# A tyrosine between antibody loops: binding PC4

A tyrosine on one strand of the target, the transcriptional coactivator p15 (PC4) from Clostridia, lay at the center of this site, surrounded by an antibody's heavy-chain loops.

Target sequence: MITINKSGNEQLRIQSGTYKGIEYIDIRVYYYNAAQQEWKPSRKGVAFKRELLLEVVRALEQVAGEHKQQAS

Starting Fv: VH: EVQLVESGGGLVQPGGSLRLSCAASGYTYSLYVDHWVRQAPGKGLEWVGYNFPLIGSSNYNEKFKGRFTISSDKSKNTAYLQMNSLRAEDTAVYYCSREDLETDPLYWGQGTLVTVSS VL: DIQMTQSPSSLSASVGDRVTITCRASQAISNKLAWYQQKPGKAPKLLIYSASTLNTGVPSRFSGSGSGTDFTLTISSLQPEDFATYYCQESYSFPDTFGQGTKVEIK

Computed backbone of the complex, before any changes:
């Protein structure tokens, strides 16, 4: 599980899982529940079969390249 | 505190179709799988299939493949069981069940009765 | 498919008795086993998940043990409200399967 701080009480969590032989990736906003003193998953997220992971990574690299071209 | 309420059961003739609904409430959103399970009068529990909405995967007990379809509408927090080409042996109470992959508990609805007879 | 065999199919017991129900899987299922209680006209109620984890609100007289292929549900001191049918369910692989049930009756 990889955690990225999104805001004061929100994290972006990236994790992998398996359900009955189906491997998947979940990218989701977690929020801190002060009453229970624990992080909880939110409705805001995406999940996809692991077989799409490299395609998603390459797409994100393309988006990063567009920013790099603009920043010069 | 997750609550599941099935609806859409009733009397239908052989060869007919029926769509069952399972409305969920009272939960924080997490990774989940929705199951359908049935129980014929005086019989044990029989798994029908599941839908994993977030990855778009469904699987069925081979006995029902081609006749039953499980789907979901995440915006309404509702799972569906579409039953076609119904037979008398499909008469049962149909339950929905939600598996929370974060905490691993299973929540169950109260069931809805489907009666298939002439 | 994984076959789940429950034993016994039925039993008679008195209030206060220790009751043991077993479930055997046709292949290893790690700890992916749940126990349910069902009373006539009611939905199944989850008692135990992950073989030994007690579900919230379930009395501590219920316990589960085992891993791999052999699993046990124990009721340490049977109470009047425990007379019901009990099912095990494997969720290790597709398709899910249930045991045939064990009816616990008052003696």
């Amino acid at each position: 599980m990889i955690t990225i701080n999104k805001s004061g009480n929100e994290q972006l969590r990236i994790q992998s899982g398996t359900y009955k032989g189906i491997e998947y990736i979940d990218i989701r906003v977690y929020y801190y529940n002060a009453a229970q003193q624990e992080w909880k998953p939110s409705r805001k997220g995406v999940a996809f079969k692991r077989e799409l992971l490299l395609e998603v990574v390459r797409a994100l690299e393309q988006v990063a390249g567009e920013h790099k071209q603009q920043a010069s | 505190e997750v609550q599941l309420v099935e609806s859409g059961g009733g009397l239908v003739q052989p060869g007919g179709s029926l769509r069952l609904s399972c409305a969920a409430s009272g939960y924080t959103y997490s990774l989940y799988v929705d199951h359908w399970v049935r129980q014929a009068p005086g019989k044990g529990l029989e798994w029908v299939g599941y839908n994993f909405p977030l990855i778009g995967s469904s699987n069925y007990n081979e006995k029902f493949k081609g006749r039953f379809t499980i789907s979901s509408d995440k915006s309404k927090n509702t799972a569906y069981l579409q039953m076609n080409s119904l037979r008398a042996e499909d008469t049962a109470v149909y339950y929905c069940s939600r598996e929370d992959l974060e905490t691993d508990p299973l929540y169950w609805g109260q069931g809805t009765l489907v009666t298939v007879s002439s | 498919d994984i076959q789940m065999t429950q034993s016994p199919s039925s039993l008679s017991a008195s209030v206060g008795d220790r009751v043991t129900i077993t479930c055997r899987a046709s292949q290893a299922i790690s700890n992916k086993l749940a126990w349910y209680q069902q009373k006539p006209g009611k939905a199944p109620k989850l008692l135990i998940y992950s073989a030994s984890t007690l579900n919230t609100g379930v009395p501590s007289r219920f316990s589960g043990s085992g891993s791999g292929t052999d699993f046990t549900l124990t009721i340490s001191s049977l109470q009047p409200e425990d007379f019901a049918t009990y099912y095990c369910q494997e969720s290790y692989s597709f398709p899910d399967t249930f045991g045939q049930g064990t009816k616990v009756e008052i003696k």

Every structure and outcome here was computed, and none was confirmed by experiment. HC and LC mark the antibody's heavy and light chains, each numbered sequentially, and residues without either label belong to the target.

That tyrosine was Y19. HC V33, HC Y50, HC F52 and HC L101 packed around it, while HC H35 and HC E99 hydrogen-bonded to it. CDR-H2 reached a neighboring strand surface formed by Y24, A47 and F48, and LC D96 made a salt bridge with K20, in the loop after Y19.

## The heavy-chain footprint

The first candidate combined HC Y29R in CDR-H1 with HC L101Y in CDR-H3. The tyrosine had rested on R43 and the leucine on Y19. Compared with the starting design, its predicted binding was judged far worse, and no reliable pose emerged. An arginine facing R43 could be repelled, and a larger ring could crowd Y19, but the two effects could not be separated.

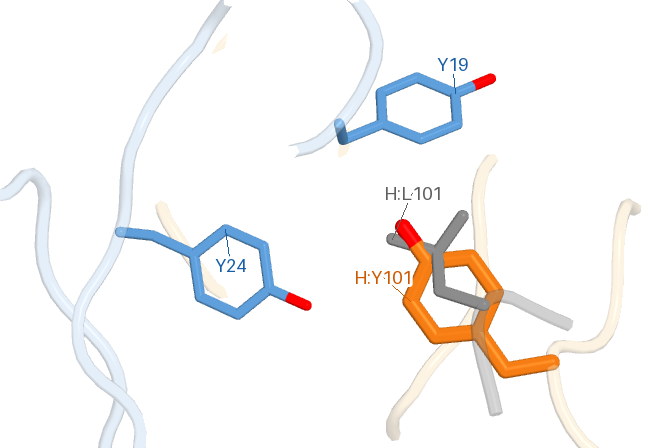
HC L101Y beside Y19 and Y24, with the old side chain in gray, the new one in orange and target residues in blue. Here and below, any dashes link polar atoms that lie close in one sampled model; a bond that most other predictions lack is treated as absent in the text.

HC I55Y was paired with LC S91K. The isoleucine had covered Y24, A47 and F48, while the CDR-L3 serine only grazed K20. This was probably a worse binder, by prediction, and its placement was uncertain. Tyrosine may have been too long for the patch, or the added lysine may have repelled K20.

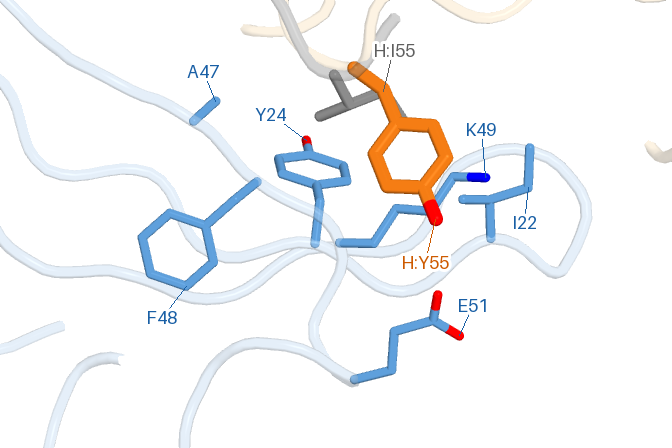
HC I55Y near Y24, A47 and F48, with the variant laid onto the earlier design's pose.

## The light chain and K20

LC S93T added a methyl group to another CDR-L3 serine that brushed K20. It seemed to leave predicted affinity intact. Threonine made the same faint contact, so the methyl apparently found nothing to bury itself against. The starting design was retained.

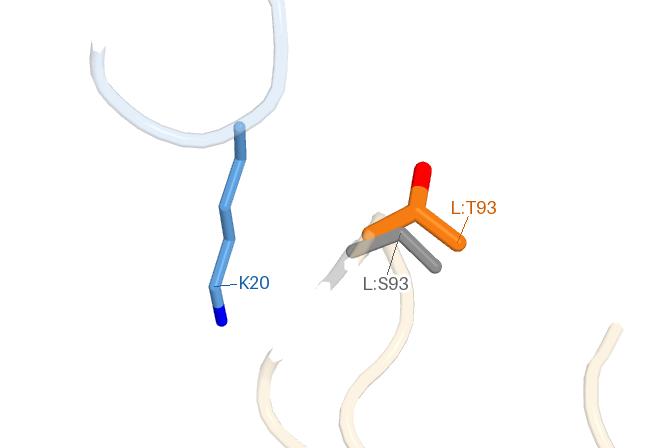
LC S93T beside K20.

LC T53N altered a CDR-L2 residue with no lasting target contact. The modelled interface was plausibly as stable as before, and the substitution was not kept. Asparagine also stayed clear of the target, as one might expect of a polar exchange outside the footprint.

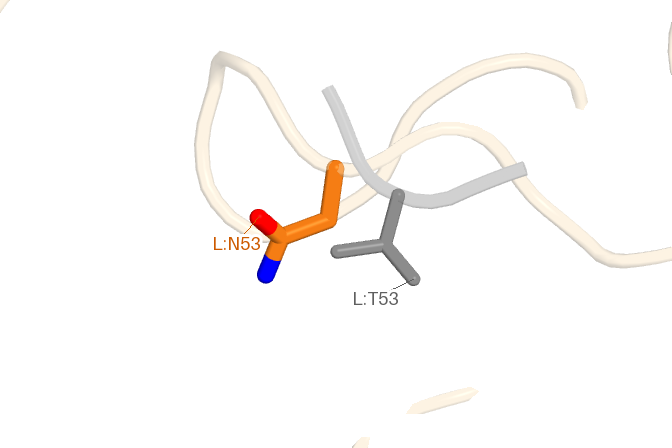
LC T53N, with no target residue close enough to be drawn.

LC D96R replaced the aspartate that paired with K20. It lowered predicted affinity sharply, and the complex could no longer be modelled with confidence. The likely cause was charge reversal, which removed a salt bridge and put a long, positive side chain beside a lysine.

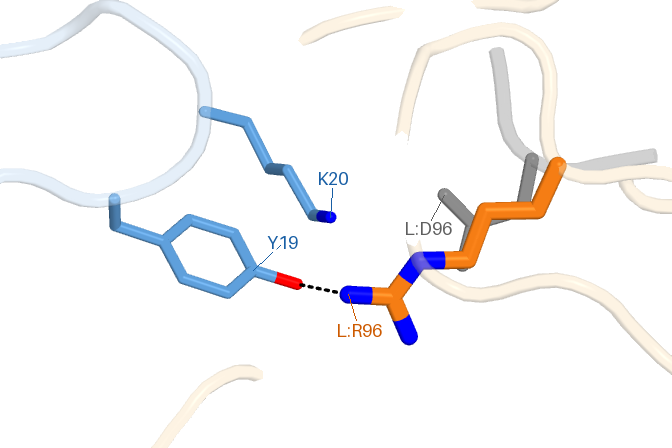
LC D96R near Y19 and K20.

## Around Y19, Y24 and R28

HC S30W came with LC S93L. The CDR-H1 serine had no regular partner, and the light-chain serine lightly touched K20. Computed binding was judged equivalent to that of the starting design, which stayed in place. Tryptophan packed against D26 and R28 and hydrogen-bonded to the backbone of S42, while leucine lost touch with K20. The added contacts thus brought no net gain.

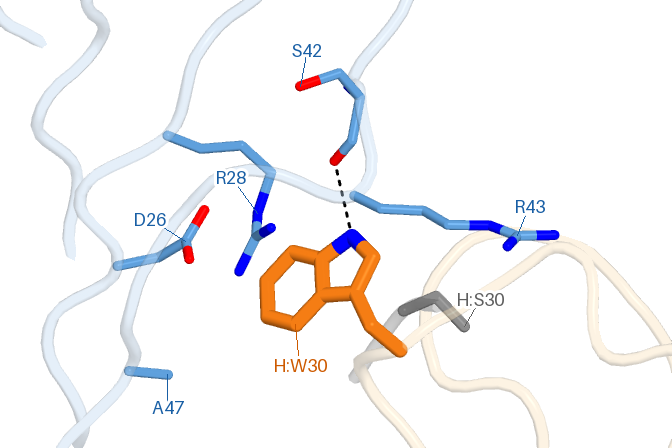
HC S30W near D26, R28 and S42, with the old binder laid onto the new pose.

HC F52Y added a hydroxyl to the CDR-H2 ring that lay against both Y19 and Y24. The prediction was a much worse binder, with no dependable pose. The ring probably occupied a close-fitting space where a hydroxyl would clash or be buried without a partner. Even a conservative substitution can be costly in a packed position.

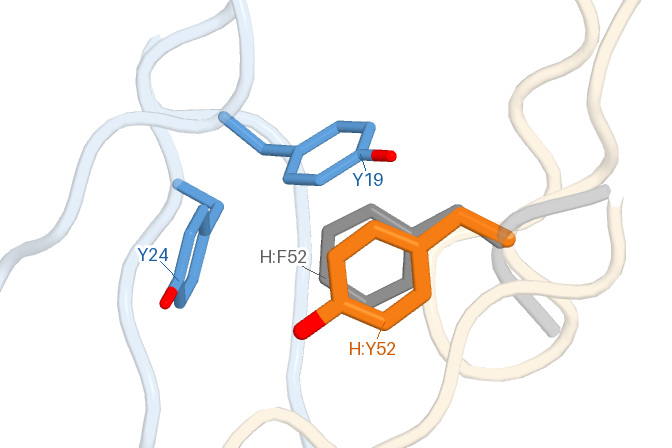
HC F52Y beside Y19 and Y24.

The next candidate carried HC L31W, at a leucine resting on Y24, and LC S91Y, at the fringe of K20. The pair appeared to leave modelled affinity unchanged and was set aside. Tryptophan contacted Q15 and D26 in place of Y24, perhaps an even trade, and the tyrosine still only skimmed K20.

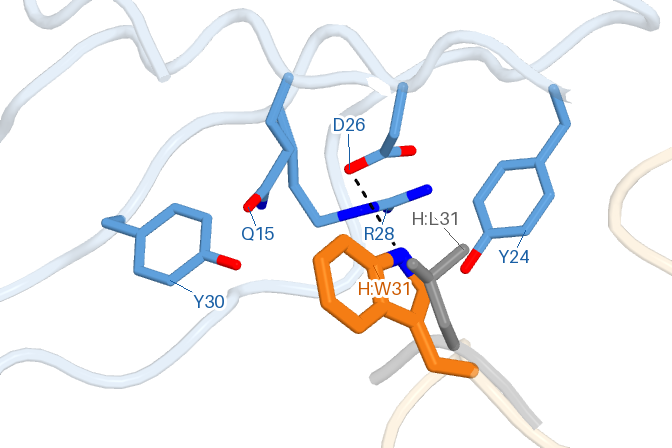
HC L31W near Q15, Y24 and D26.

HC S57A and HC E102D changed two peripheral residues, the serine lying near I22 and K49 and the glutamate near Y30 and P41. The predicted interface was plausibly more stable, and this became the best design so far. Both new residues kept the same light contacts, which left the gain unexplained.

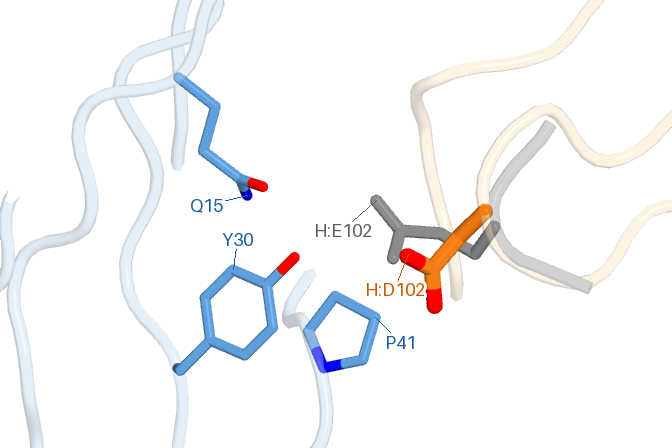
HC E102D near Q15, Y30 and P41.

On that background, HC V33N and HC E99V replaced two residues packed against Y19, the glutamate also supplying a hydrogen bond. Together they cut predicted affinity steeply and left the pose unresolved. Asparagine brought an amide to a nonpolar contact, and valine could not hydrogen-bond through its side chain. Either mismatch might have been enough.

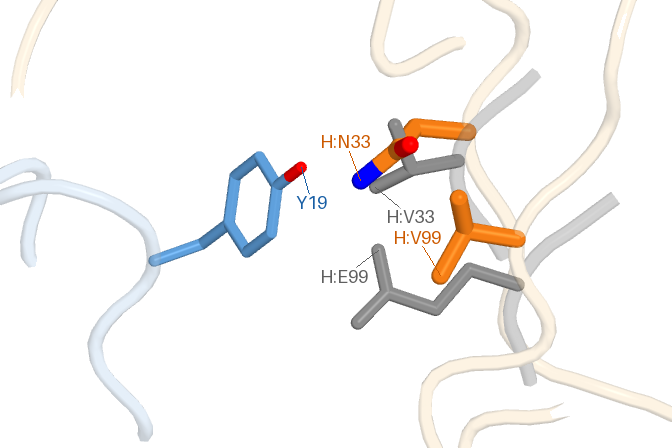
HC V33N and HC E99V around Y19.

## The rim of the site

HC S30A was combined with LC F94S. In the best design so far, the serine hydrogen-bonded to R28, while the phenylalanine had no consistent target contact. Predicted binding was judged better, and both substitutions were carried forward. Alanine lightly touched R28, S42 and R43, and the new serine just reached K20. The hydrogen bond was apparently dispensable, perhaps because water competes well for exposed polar groups, though neither substitution could be credited alone.

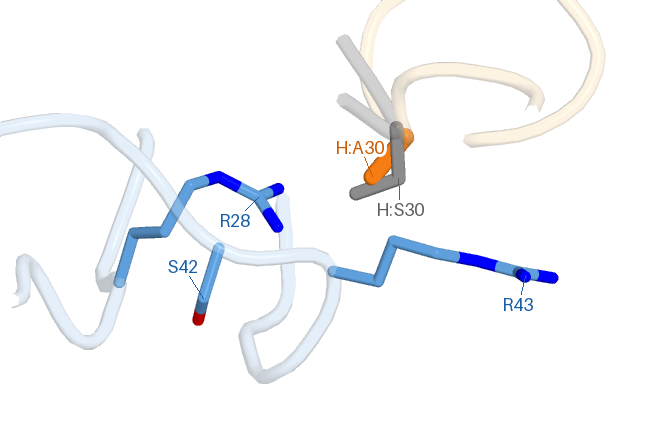
HC S30A near R28, S42 and R43.

HC L54S shortened a CDR-H2 leucine that packed against A47. The result was probably a better binder, by prediction, and became the best design so far. Serine kept only a glancing contact with A47, so packing did not account for the gain. A small polar residue may have suited this edge better or let the loop settle more easily.

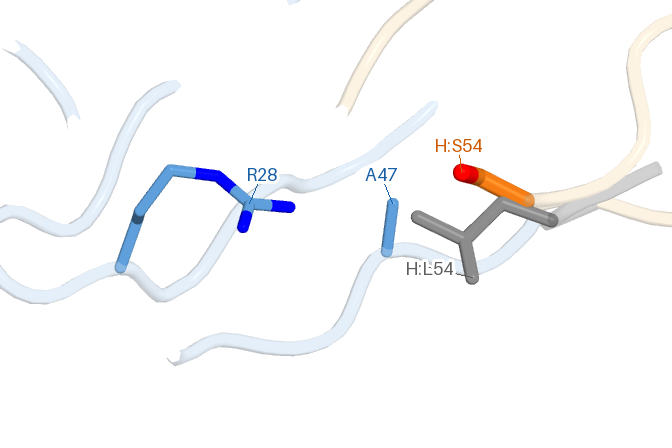
HC L54S near R28 and A47.

HC Y29P arrived together with LC I29V, LC S93G and LC P95T. The tyrosine by then lay against P41 and the serine brushed K20, while the isoleucine and proline had no persistent contact. The set seemed to enhance predicted affinity and was kept whole.

HC P29 and LC V29 stood clear of the target, but HC T28 now packed on R43 and HC A30 on P41. LC G93 and LC S91 both made backbone hydrogen bonds to K20, which LC T95 grazed. Adding glycine and removing proline may have freed CDR-L3 to turn its backbone toward the lysine, although the CDR-H1 rearrangement could also have contributed.

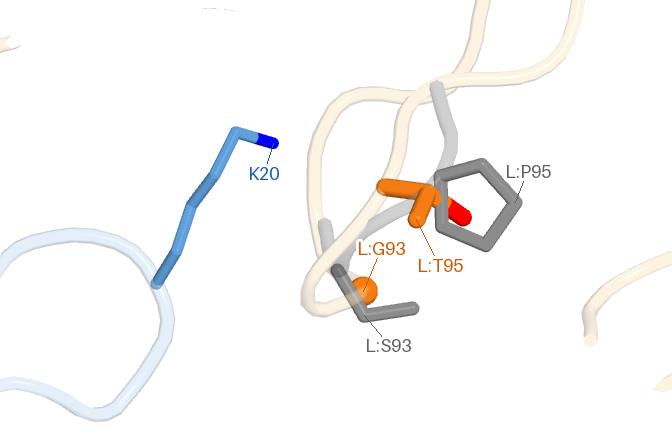
LC S93G and LC P95T near K20.

## The Y19 pocket and its neighboring loops

HC V33Y put an aromatic ring where valine had packed against Y19. The modelled interface was plausibly far less stable, and no convincing pose was found. Tyrosine was probably too large for the pocket wall. Together with the earlier asparagine candidate, this suggested a need for a small, nonpolar residue.

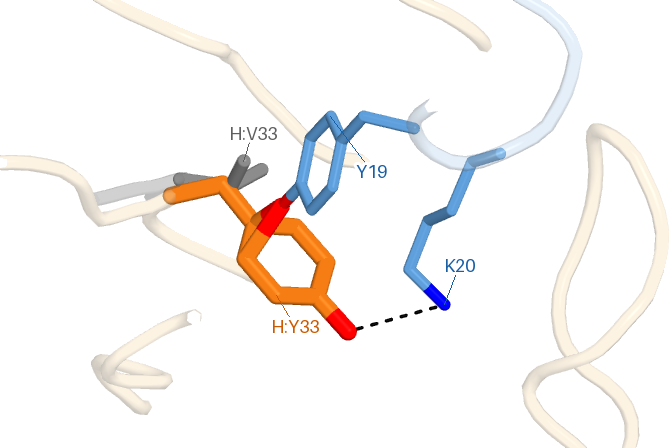
HC V33Y near Y19 and K20.

HC P105I changed a CDR-H3 proline that made no sustained contact, and LC T95P restored proline where threonine skimmed K20. The pair kept predicted affinity about the same and was not adopted. Neither new residue engaged the target, though LC S94 now packed against K20. This suggested that the threonine had not been essential to the earlier gain.

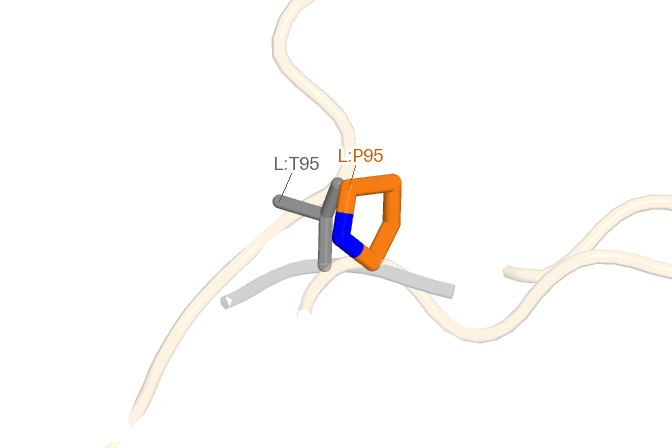
LC T95P, with no target residue near enough to be shown.

Another candidate combined HC L31M, HC Y50F, HC F52L and HC D102N. The leucine had packed on Y24 and D26, the tyrosine on Y19 and K20, and the phenylalanine on Y19 and Y24, while the aspartate brushed P41. Its computed binding was judged worse than that of the best design so far. Methionine touched Y24 and A47, HC F50 kept its partners, and asparagine packed on P41. HC L52 held Y19 but lost Y24, a possible source of the decline.

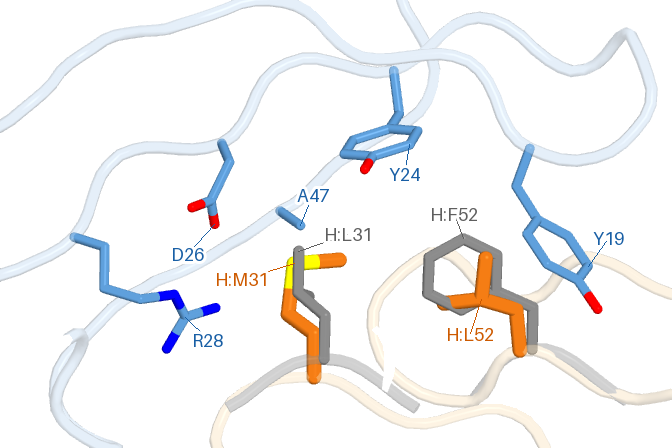
HC L31M and HC F52L near Y19, Y24, D26 and A47.

HC F52L was also tried with HC S54N, replacing the ring against Y19 and Y24 and the serine at the edge of A47. The prediction pointed to a far worse binder. Leucine again lost Y24, and asparagine remained in faint contact with A47. The repeated loss suggested that a flat ring was needed to span both tyrosines, though the contacts did not explain why this drop was larger.

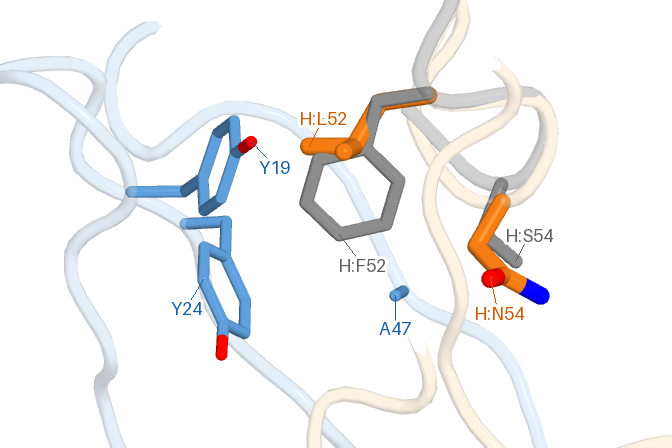
HC F52L and HC S54N near Y19, Y24 and A47.

HC L31V and HC Y50F trimmed the leucine lying on Y24 and D26 and the tyrosine lying on Y19 and K20. They seemed to diminish predicted affinity. Valine no longer reached Y24 and only brushed D26 and R28, while phenylalanine kept the tyrosine's contacts. Lost packing was a plausible cause, but both candidates containing HC Y50F fared worse, so the hydroxyl may also have mattered.

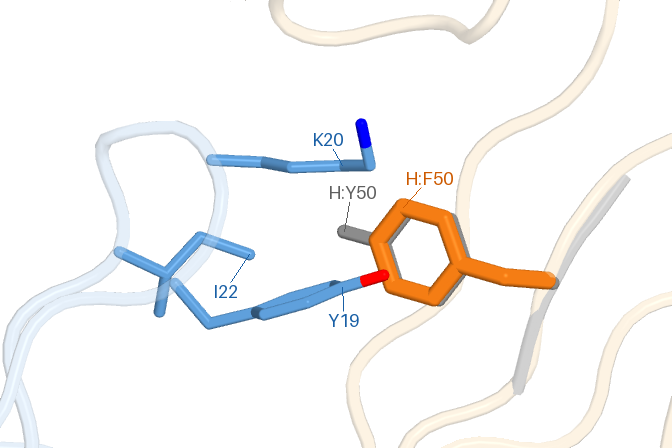
HC Y50F near Y19, K20 and I22.

## What the site asked of a binder

The best design overall carried HC Y29P, HC S30A, HC L54S, HC S57A and HC E102D, along with LC I29V, LC S93G, LC F94S and LC P95T. It was predicted to bind far better than the starting design, with a confidently modelled interface.

Final Fv: VH: EVQLVESGGGLVQPGGSLRLSCAASGYTPALYVDHWVRQAPGKGLEWVGYNFPSIGASNYNEKFKGRFTISSDKSKNTAYLQMNSLRAEDTAVYYCSREDLDTDPLYWGQGTLVTVSS VL: DIQMTQSPSSLSASVGDRVTITCRASQAVSNKLAWYQQKPGKAPKLLIYSASTLNTGVPSRFSGSGSGTDFTLTISSLQPEDFATYYCQESYGSTDTFGQGTKVEIK

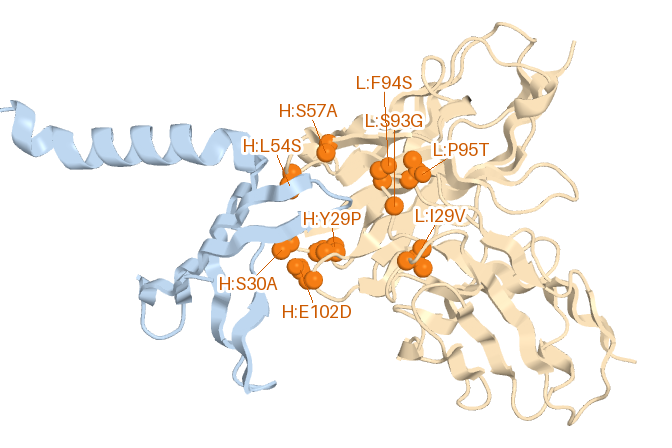
The whole final complex, with the target in pale blue, the binder in pale orange and side chains that differ from the start as orange spheres.

The predictions favored keeping the original enclosure of Y19: small, nonpolar HC V33, aliphatic HC L101, aromatic HC Y50, and the hydrogen-bonding HC H35 and HC E99. They favored phenylalanine at HC 52 to span Y19 and Y24, with medium-sized hydrophobic residues at HC 31, against Y24 and D26, and HC 55, across Y24, A47, F48 and K49. K20 was best served by the negative charge of LC D96 and by backbone hydrogen bonds from LC S91 and LC G93.

At the rim, the favored designs had smaller side chains, including serine at HC 54 and alanine at HC 30, although only the serine was tested alone. Large aromatics added there brought no net predicted gain. The changes to avoid, on these predictions, were extra bulk or misplaced polarity around Y19, shortened side chains that gave up Y24, and positive charge facing K20.